Reviewing nanobody mutations against a viral tail protein

The surface covered by the nanobody lay on a tail protein from a viral metagenome, possibly a single domain of it. It combined strands bearing threonines and hydrophobic side chains, an aspartate-bearing loop, a loop of glycine and threonine, and an aspartate on a helix. All structures and effects on binding described here were computed judgments of a modelled interface, and none was measured.

Target sequence: MAVTKLAGQGRQNGYNTCVIADEGTTSAAVDTEGYGITGLLIPTIDTANLTFTVSNLSDGTFYTVKDMDGSTFTITAGTGAFAVGSDDLSPLFGYRFIKVVSSATQSTAAVTFTFTLKG

Starting nanobody sequence: QVQLQESGGGLVQAGGSLRLSCTVSGRLLSPSSIGWFRQAAGKGREFVAAMNLDDDAAYHTDSVKGRFTISKDSAKNTMYLQMNSLKPEDTAVYYCAHRNSRVNLHRPGRYGNWGQGTQVTVSS

Here is the predicted structure of the unmutated complex.
């Protein structure tokens, strides 16, 4: 799915989404198209830890994102929808394709994650 | 400023149980999360479990899944770590800690407020 571009000033703002399907754990890859990530909108989910895999190729090998100390970059989510700001998302910067991975099966409904982007 | 005080540590036989408490005082901003960490002699602080206080979303490290349970009693401003089926390798000083985030709850360096710790010793 291509980045949705928003009308505005001379700088390009936009977003793209990925979905963990009902009964799934791993989203399809979201394509950032080289835009900078400014935020991540996380809906209500069945409680889980969210981790991320990344690649420069949509059909290539995806690699687990680690934080600076070698531990897996992780966001804990559940019934409260929330936004994560860019300061906490720096481990995801610089990668074109991103998948969201849930530690638990999302069996209530499909869940959509929104990456907010800036050109 | 958030202040934390652990209690409930002690000496217990292998296979036994303990419940640790973490009483939280001060102003809690949303989002708030409480983590439990432990430090065995000669080692760094190891993540045990964490919970976001807004929606009770919880995460336990693999070595304690099925044995330890994090919970809360909002009326008492207290978090608990119920530890069952204790093993000698669970021997450590246990700390609770607080941060205003849901991100990387397993990383001790991200927490700004810590309790003083409570010793848990599991004998064989």
């Amino acid at each position: 799915m291509a980045v949705t571009k928003l009308a505005g000033q001379g700088r390009q703002n936009g977003y793209n989404t990925c979905v963990i399907a009902d009964e799934g754990t791993t989203s399809a890859a979201v394509d950032t198209e080289g835009y900078g990530i400014t935020g991540l909108l996380i809906p209500t989910i069945d409680t889980a830890n969210l981790t991320f895999t990344v690649s420069n190729l949509s059909d290539g090998t995806f690699y687990t994102v680690k934080d600076m100390d070698g531990s897996t970059f992780t966001i804990t989510a559940g019934t409260g929808a929330f936004a994560v700001g860019s300061d906490d998302l720096s481990p995801l910067f610089g990668y074109r394709f991103i998948k969201v991975v849930s530690s638990a099966t999302q069996s209530t409904a499909a869940v959509t994650f929104t990456f907010t982007l800036k050109g | 400023q958030v202040q934390l005080q652990e209690s409930g540590g002690g000496l217990v036989q292998a296979g036994g149980s303990l419940r640790l408490s973490c009483t939280v005082s001060g102003r809690l901003l949303s989002p708030s999360s409480i983590g439990w960490f432990r430090q065995a002699a000669g080692k760094g602080r190891e993540f045990v479990a964490a919970m976001n206080l807004d929606d009770d979303a919880a995460y336990h490290t693999d070595s304690v899944k099925g044995r330890f349970t994090i919970s809360k009693d909002s009326a008492k401003n207290t978090m608990y770590l119920q530890m069952n089926s204790l093993k000698p390798e669970d021997t450590a000083v246990y700390y609770c800690a607080h941060r205003n985030s849901r991100v990387n709850l397993h990383r001790p360096g991200r927490y700004g407020n810590w309790g003083q710790g409570t010793q848990v010793t599991v004998s064989s």

Numbering runs sequentially along each chain and follows no antibody scheme. At the start, the binder's CDR2 met target Asn49 and the loop from Gly78 to Gly80. Its CDR3 lay along the target strand from Thr74 to Thr76 and reached target Asp67 and Asp69. Every mutation was on the binder, and each mutant was built from the best design so far and compared with it.

The first mutant was Asp55Asn. In CDR2, Asp55 had packed against target Gly78 and Thr79 and hydrogen-bonded to the backbone of Thr79 and Gly80. In this variant, the predicted interaction with the target was weakened, and the starting design stayed. No reliable binding pose emerged. Asparagine is nearly the same shape but neutral, so the loop's backbone probably favored a charged hydrogen-bond acceptor.

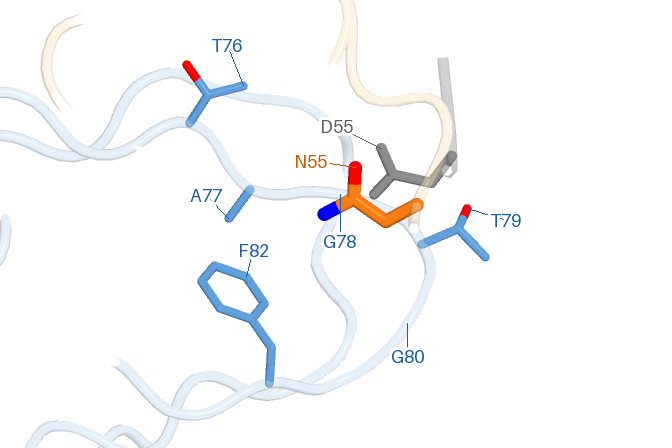
Asp55Asn beside target Thr76 to Gly80 and Phe82, with the old side chain gray, the new one orange and target residues blue. The close-ups each come from a single predicted structure, whose polar contacts are dashed; the description keeps to bonds found in a majority of the models.

Leu105Tyr/Arg107Pro changed CDR3, where Leu105 had only grazed target Thr76 and Arg107 had packed against and formed salt bridges with target Asp67 and Asp69. Once these mutations were made, the modelled interaction was severely undermined, and they were dropped. The mutant could not be placed with confidence. Proline removes the positive charge facing those aspartates and constrains the backbone, a plausible cause, although the tyrosine may also have contributed.

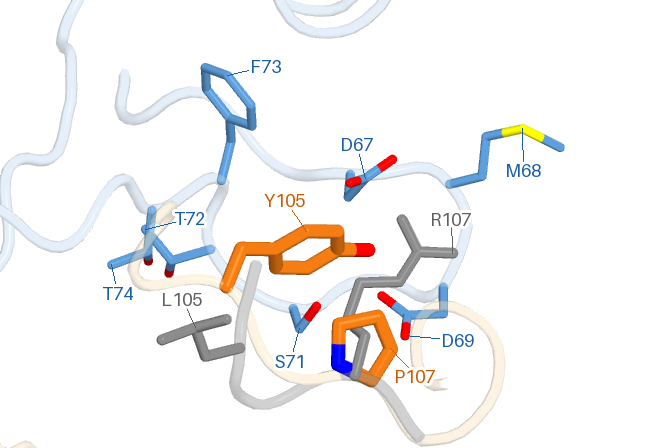
Leu105Tyr/Arg107Pro laid onto the earlier design's pose, with target Asp67 to Asp69 and Ser71 to Thr74.

Asp55Gln/Val103Phe altered both loops. Asp55 had held the backbone of target Thr79 and Gly80, while Val103 had packed against target Phe73, Ile75 and Asp88. With this pair on the binder, predicted binding went far down, and neither was kept. Its pose was uncertain. Glutamine is longer than aspartate and uncharged, and phenylalanine is much bulkier than valine, so either could have spoiled the fit.

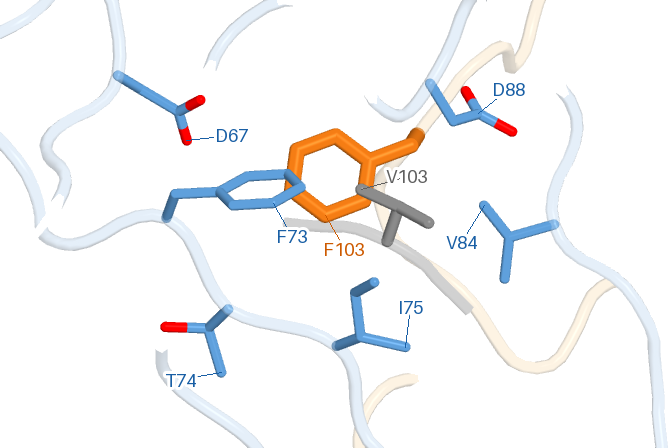
Val103Phe with target Asp67, Phe73, Thr74, Ile75, Val84 and Asp88.

Tyr59Ser replaced a CDR2 ring that had rested on target Asn49. It was predicted to be favorable for binding and became the best design so far. Ser59 hydrogen-bonded to Asn49, suggesting that a small hydroxyl side chain suited this exposed amide better than a large ring. Elsewhere, binder Arg110 switched its salt bridge from target Asp67 to Asp88, which may also have mattered.

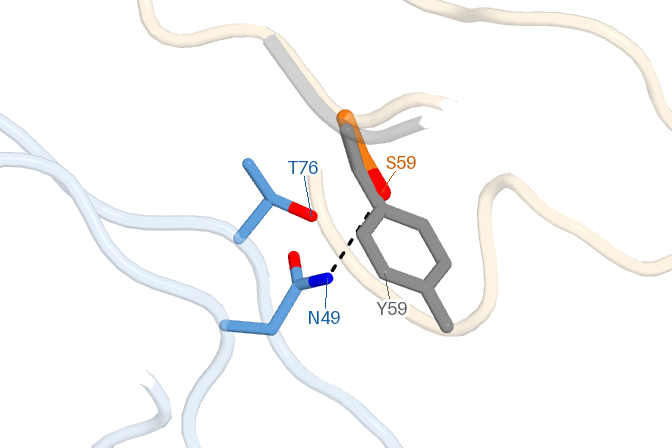
Tyr59Ser with target Asn49 and Thr76.

Next came Ala58Phe, at a CDR2 position that had made only faint contact with target Thr47 and Thr76. Given this mutation, the variant was expected to roughly equal the best design so far, and it was not adopted. Phe58 packed against Thr47. There was evidently room for the ring, but covering a small, partly polar side chain seemed to add little.

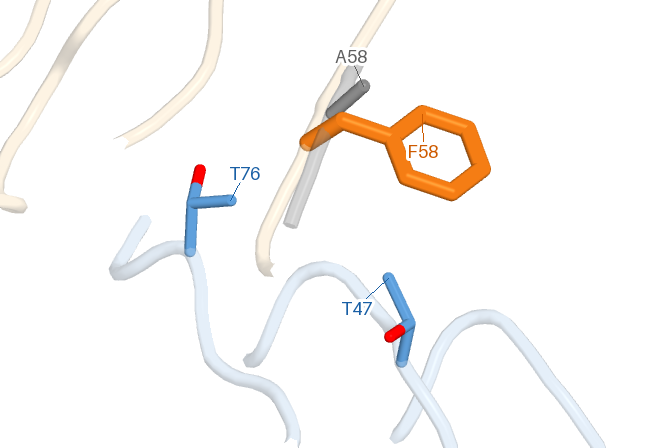
Ala58Phe with target Thr47 and Thr76.

Val103Met changed the CDR3 valine seated against target Phe73, Ile75 and Asp88. In this variant, the computed interaction was greatly weakened, and valine was retained. No dependable pose was found. Methionine is also hydrophobic, so shape was the likelier problem: valine is short and branched near the backbone, which suits a snug site beside a strand, whereas methionine is long and flexible.

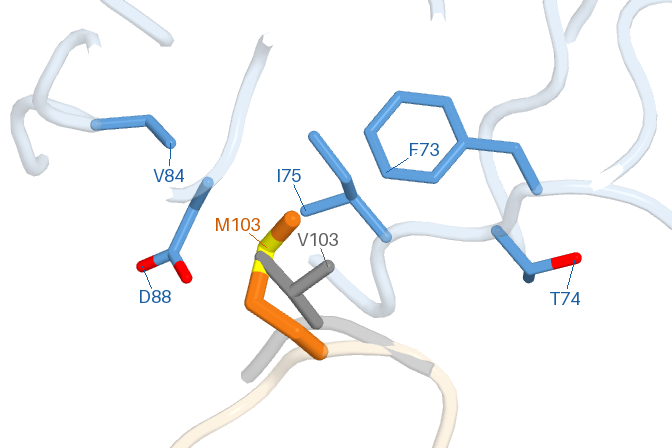
Val103Met with target Phe73, Thr74, Ile75, Val84 and Asp88.

Ser33Asn/Ala58Phe combined a CDR1 position that had no lasting target contact with the alanine that brushed target Thr47 and Thr76. Once both were made, the predicted interaction was strengthened, and the pair was carried forward. Phe58 again packed on Thr47, Asn33 made no steady contact, and binder Arg110 lost its salt bridge to target Asp88. Since Ala58Phe alone had been neutral, the gain appeared to need Asn33, by itself or together with the ring. The contacts did not explain how.

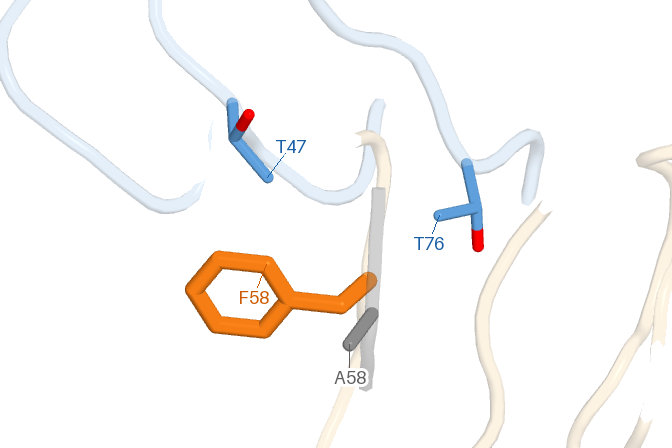
Ala58Phe, from the double mutant, with target Thr47 and Thr76.

Asp55Lys/Asp56Pro replaced adjacent CDR2 aspartates. Asp55 had by then packed on target Thr79 and Gly80 and hydrogen-bonded to the Gly80 backbone, while Asp56 had only skimmed target Thr47 and Thr79. With these on the binder, modelled binding fell sharply, and both were discarded. The mutant had no convincing pose. Lysine cannot accept a backbone hydrogen bond as aspartate does, and proline may have bent the loop, but their effects could not be separated.

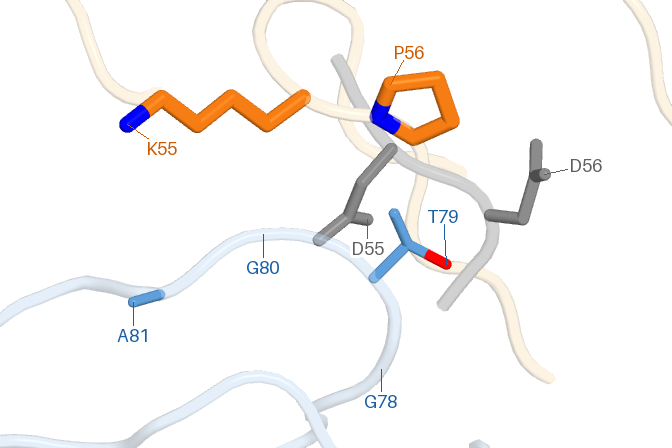
Asp55Lys/Asp56Pro with target Gly78, Thr79, Gly80 and Ala81.

Asp55Asn was then tried on the updated design, where the aspartate still lay against target Thr79 and Gly80 and bonded to the latter's backbone. It was predicted to be strongly unfavorable for binding and was not kept. Again the pose was unresolved. A loss in both backgrounds, from so small a change in shape, pointed to the carboxylate itself.

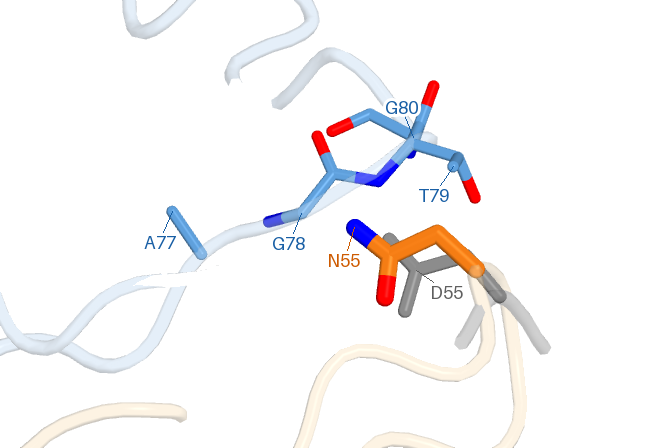
Asp55Asn laid onto the earlier design's pose, with target Ala77 to Gly80.

In Leu53Trp/Asn104Asp, the CDR2 leucine had lacked any steady target contact. Asn104 in CDR3 had hydrogen-bonded to target Asp67, packed on Phe73 and bonded to the Thr74 backbone, including through its own main chain. Given this pair, the variant was expected to surpass the best design so far, and it took over. Trp53 made no steady contact either. Asp104 kept the bonds to Thr74 but lost the other contacts and sat close to the like charge of Asp67. Meanwhile, binder Ser101 gained a hydrogen bond and Arg110 a salt bridge to target Asp88. Those gains may have outweighed the repulsion, but neither mutation could be credited alone.

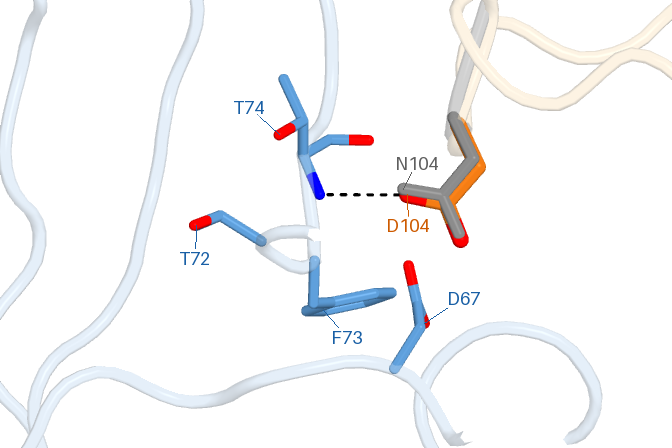
Asn104Asp with target Asp67, Thr72, Phe73 and Thr74.

Phe58Leu/Asp104Glu changed the ring lying on target Thr47 and the aspartate bonded to the Thr74 backbone near target Asp67. In this variant, the predicted interaction was much weakened, and both were rejected. No trustworthy pose remained. Position 104 had accommodated the similarly sized asparagine and aspartate, so the longer glutamate may have disturbed the strand pairing or pushed its charge toward Asp67. Losing the ring at 58 could also have contributed.

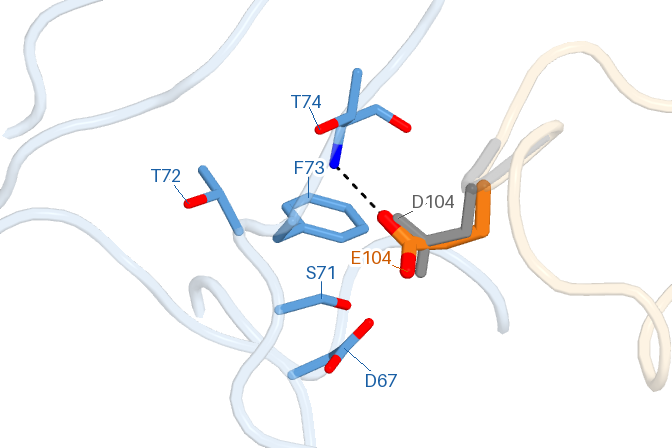
Asp104Glu with target Asp67 and Ser71 to Thr74.

Asn52Ser shortened a CDR2 residue that had no consistent contact with the target. Once it was made, the modelled interaction was strengthened, and this became the best design so far. Ser52 formed no steady contact itself, but binder Asp56 gained a hydrogen bond to target Thr79. The effect was probably indirect, with the smaller side chain letting CDR2 settle against the target loop.

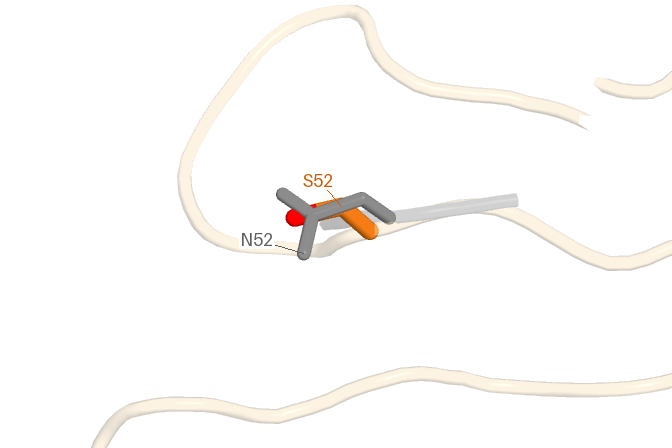
Asn52Ser, with no target residue close enough to be drawn.

Asp55Thr replaced the aspartate that now hydrogen-bonded to the backbone of target Thr79 and Gly80 and packed on Gly80. With threonine on the binder, predicted binding dropped steeply, so aspartate stayed. Thr55 packed on Thr79 but made none of those bonds, and neighboring Asp56 lost its hydrogen bonds to target Thr47 and Thr79. A new salt bridge from binder Arg99 to target Asp88 did not compensate. Asp55 thus seemed to anchor its neighbor as well as itself.

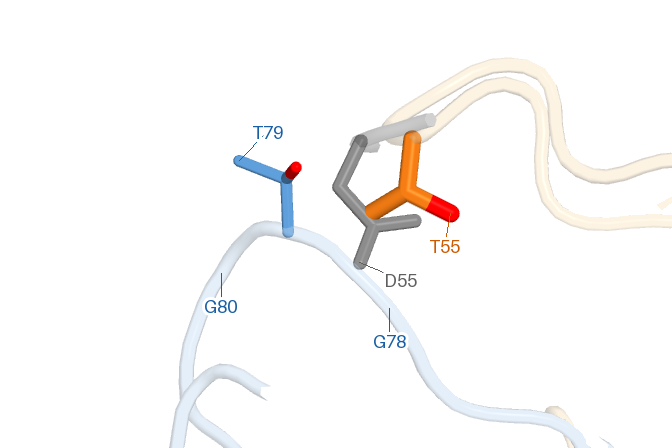
Asp55Thr with target Gly78, Thr79 and Gly80.

Ser59Gly/His106Tyr changed the serine hydrogen-bonded to target Asn49 and the CDR3 histidine hydrogen-bonded to target Ser71. The pair was predicted to be highly unfavorable for binding and was set aside. The binder's position became uncertain. Glycine has no side chain to offer Asn49, and tyrosine places its polar group farther out than histidine, so either polar contact may have been lost.

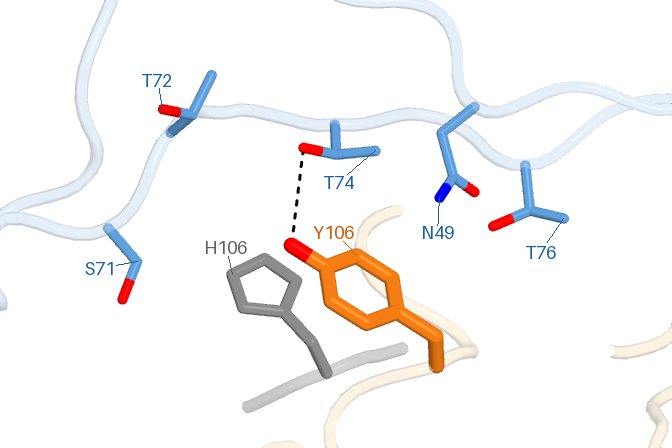
His106Tyr with target Asn49, Ser71, Thr72, Thr74 and Thr76.

Val103Phe was tested alone, with the valine still packed against target Phe73, Ile75 and Asp88. Given this mutation, the variant was expected to fall far short of the best design so far, and it was dropped. It yielded no credible pose. Together with the methionine result, this suggested that the site had little room for a larger hydrophobic side chain.

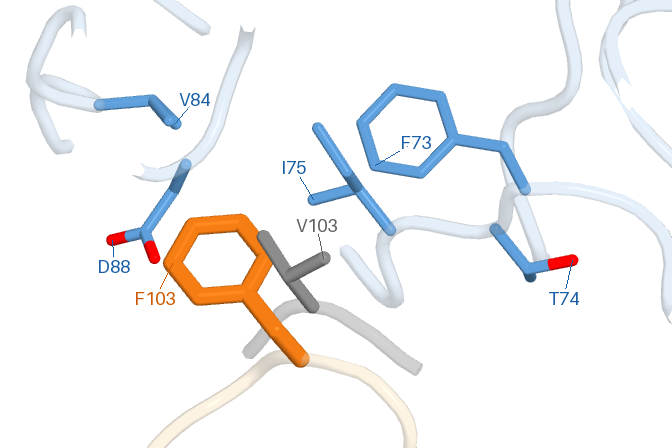
Val103Phe with target Phe73, Thr74, Ile75, Val84 and Asp88.

Arg102Ser/Asp104Phe changed the residues flanking Val103. Arg102 had packed on target Phe82 and bonded to the Thr76 backbone, including through its own main chain, while Asp104 had paired similarly with target Thr74, near Asp67. In this variant, the computed interaction was drastically weakened, and neither mutation was kept. The complex could not be modelled reliably. Serine probably could not reach Phe82, and phenylalanine may have crowded the strand pairing, though neither was tested alone.

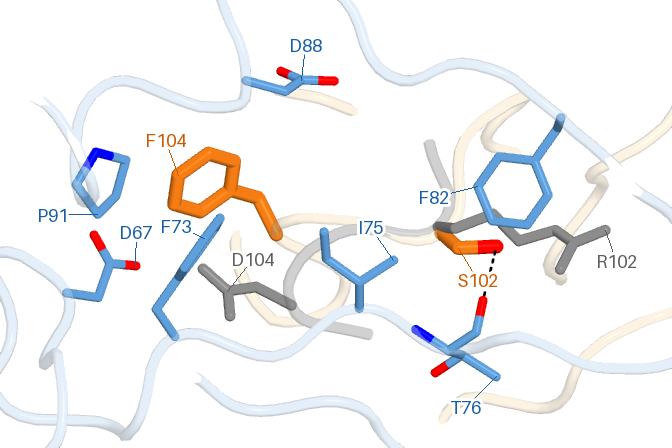
Arg102Ser/Asp104Phe with target Asp67, Phe73, Ile75, Thr76, Phe82, Asp88 and Pro91.

The best design overall was the one reached with Asn52Ser, carrying Ser33Asn/Asn52Ser/Leu53Trp/Ala58Phe/Tyr59Ser/Asn104Asp. It was predicted to bind far better than the starting nanobody, and its interface was modelled with confidence.

Final nanobody sequence: QVQLQESGGGLVQAGGSLRLSCTVSGRLLSPSNIGWFRQAAGKGREFVAAMSWDDDAFSHTDSVKGRFTISKDSAKNTMYLQMNSLKPEDTAVYYCAHRNSRVDLHRPGRYGNWGQGTQVTVSS

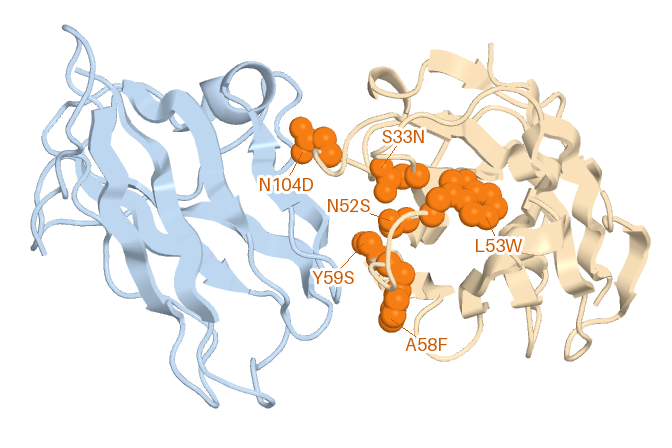
The whole final complex, with the target pale blue, the binder pale orange and side chains that differ from the start as orange spheres.

The predictions favored a CDR3 paired with the target backbone at Thr74 and Thr76. That arrangement had Arg102 lying on target Phe82, a compact Val103 against Phe73, Ile75 and Asp88, and a short polar residue at 104. Around it, binder Ser101 bonded to target Asp88, Leu105 packed on Thr76, His106 bonded to Ser71, and Arg107 supplied a positive charge for Asp67 and Asp69.

In CDR2, they favored Asp55 for the backbone of target Thr79 and Gly80, and a small hydroxyl at 59 for target Asn49. Binder Asp56 bonded to target Thr47 and Thr79, Ala57 packed on Thr76 and Ala77, and Phe58 covered Thr47. Supporting positions were also worth varying, since Ser52 helped without a steady contact of its own. The clearest things to avoid were replacing Asp55, even with asparagine, and enlarging Val103. Proline at 56 or 107, longer side chains at 104, and giving up Arg102 or His106 also looked risky, although that evidence came only from double mutants.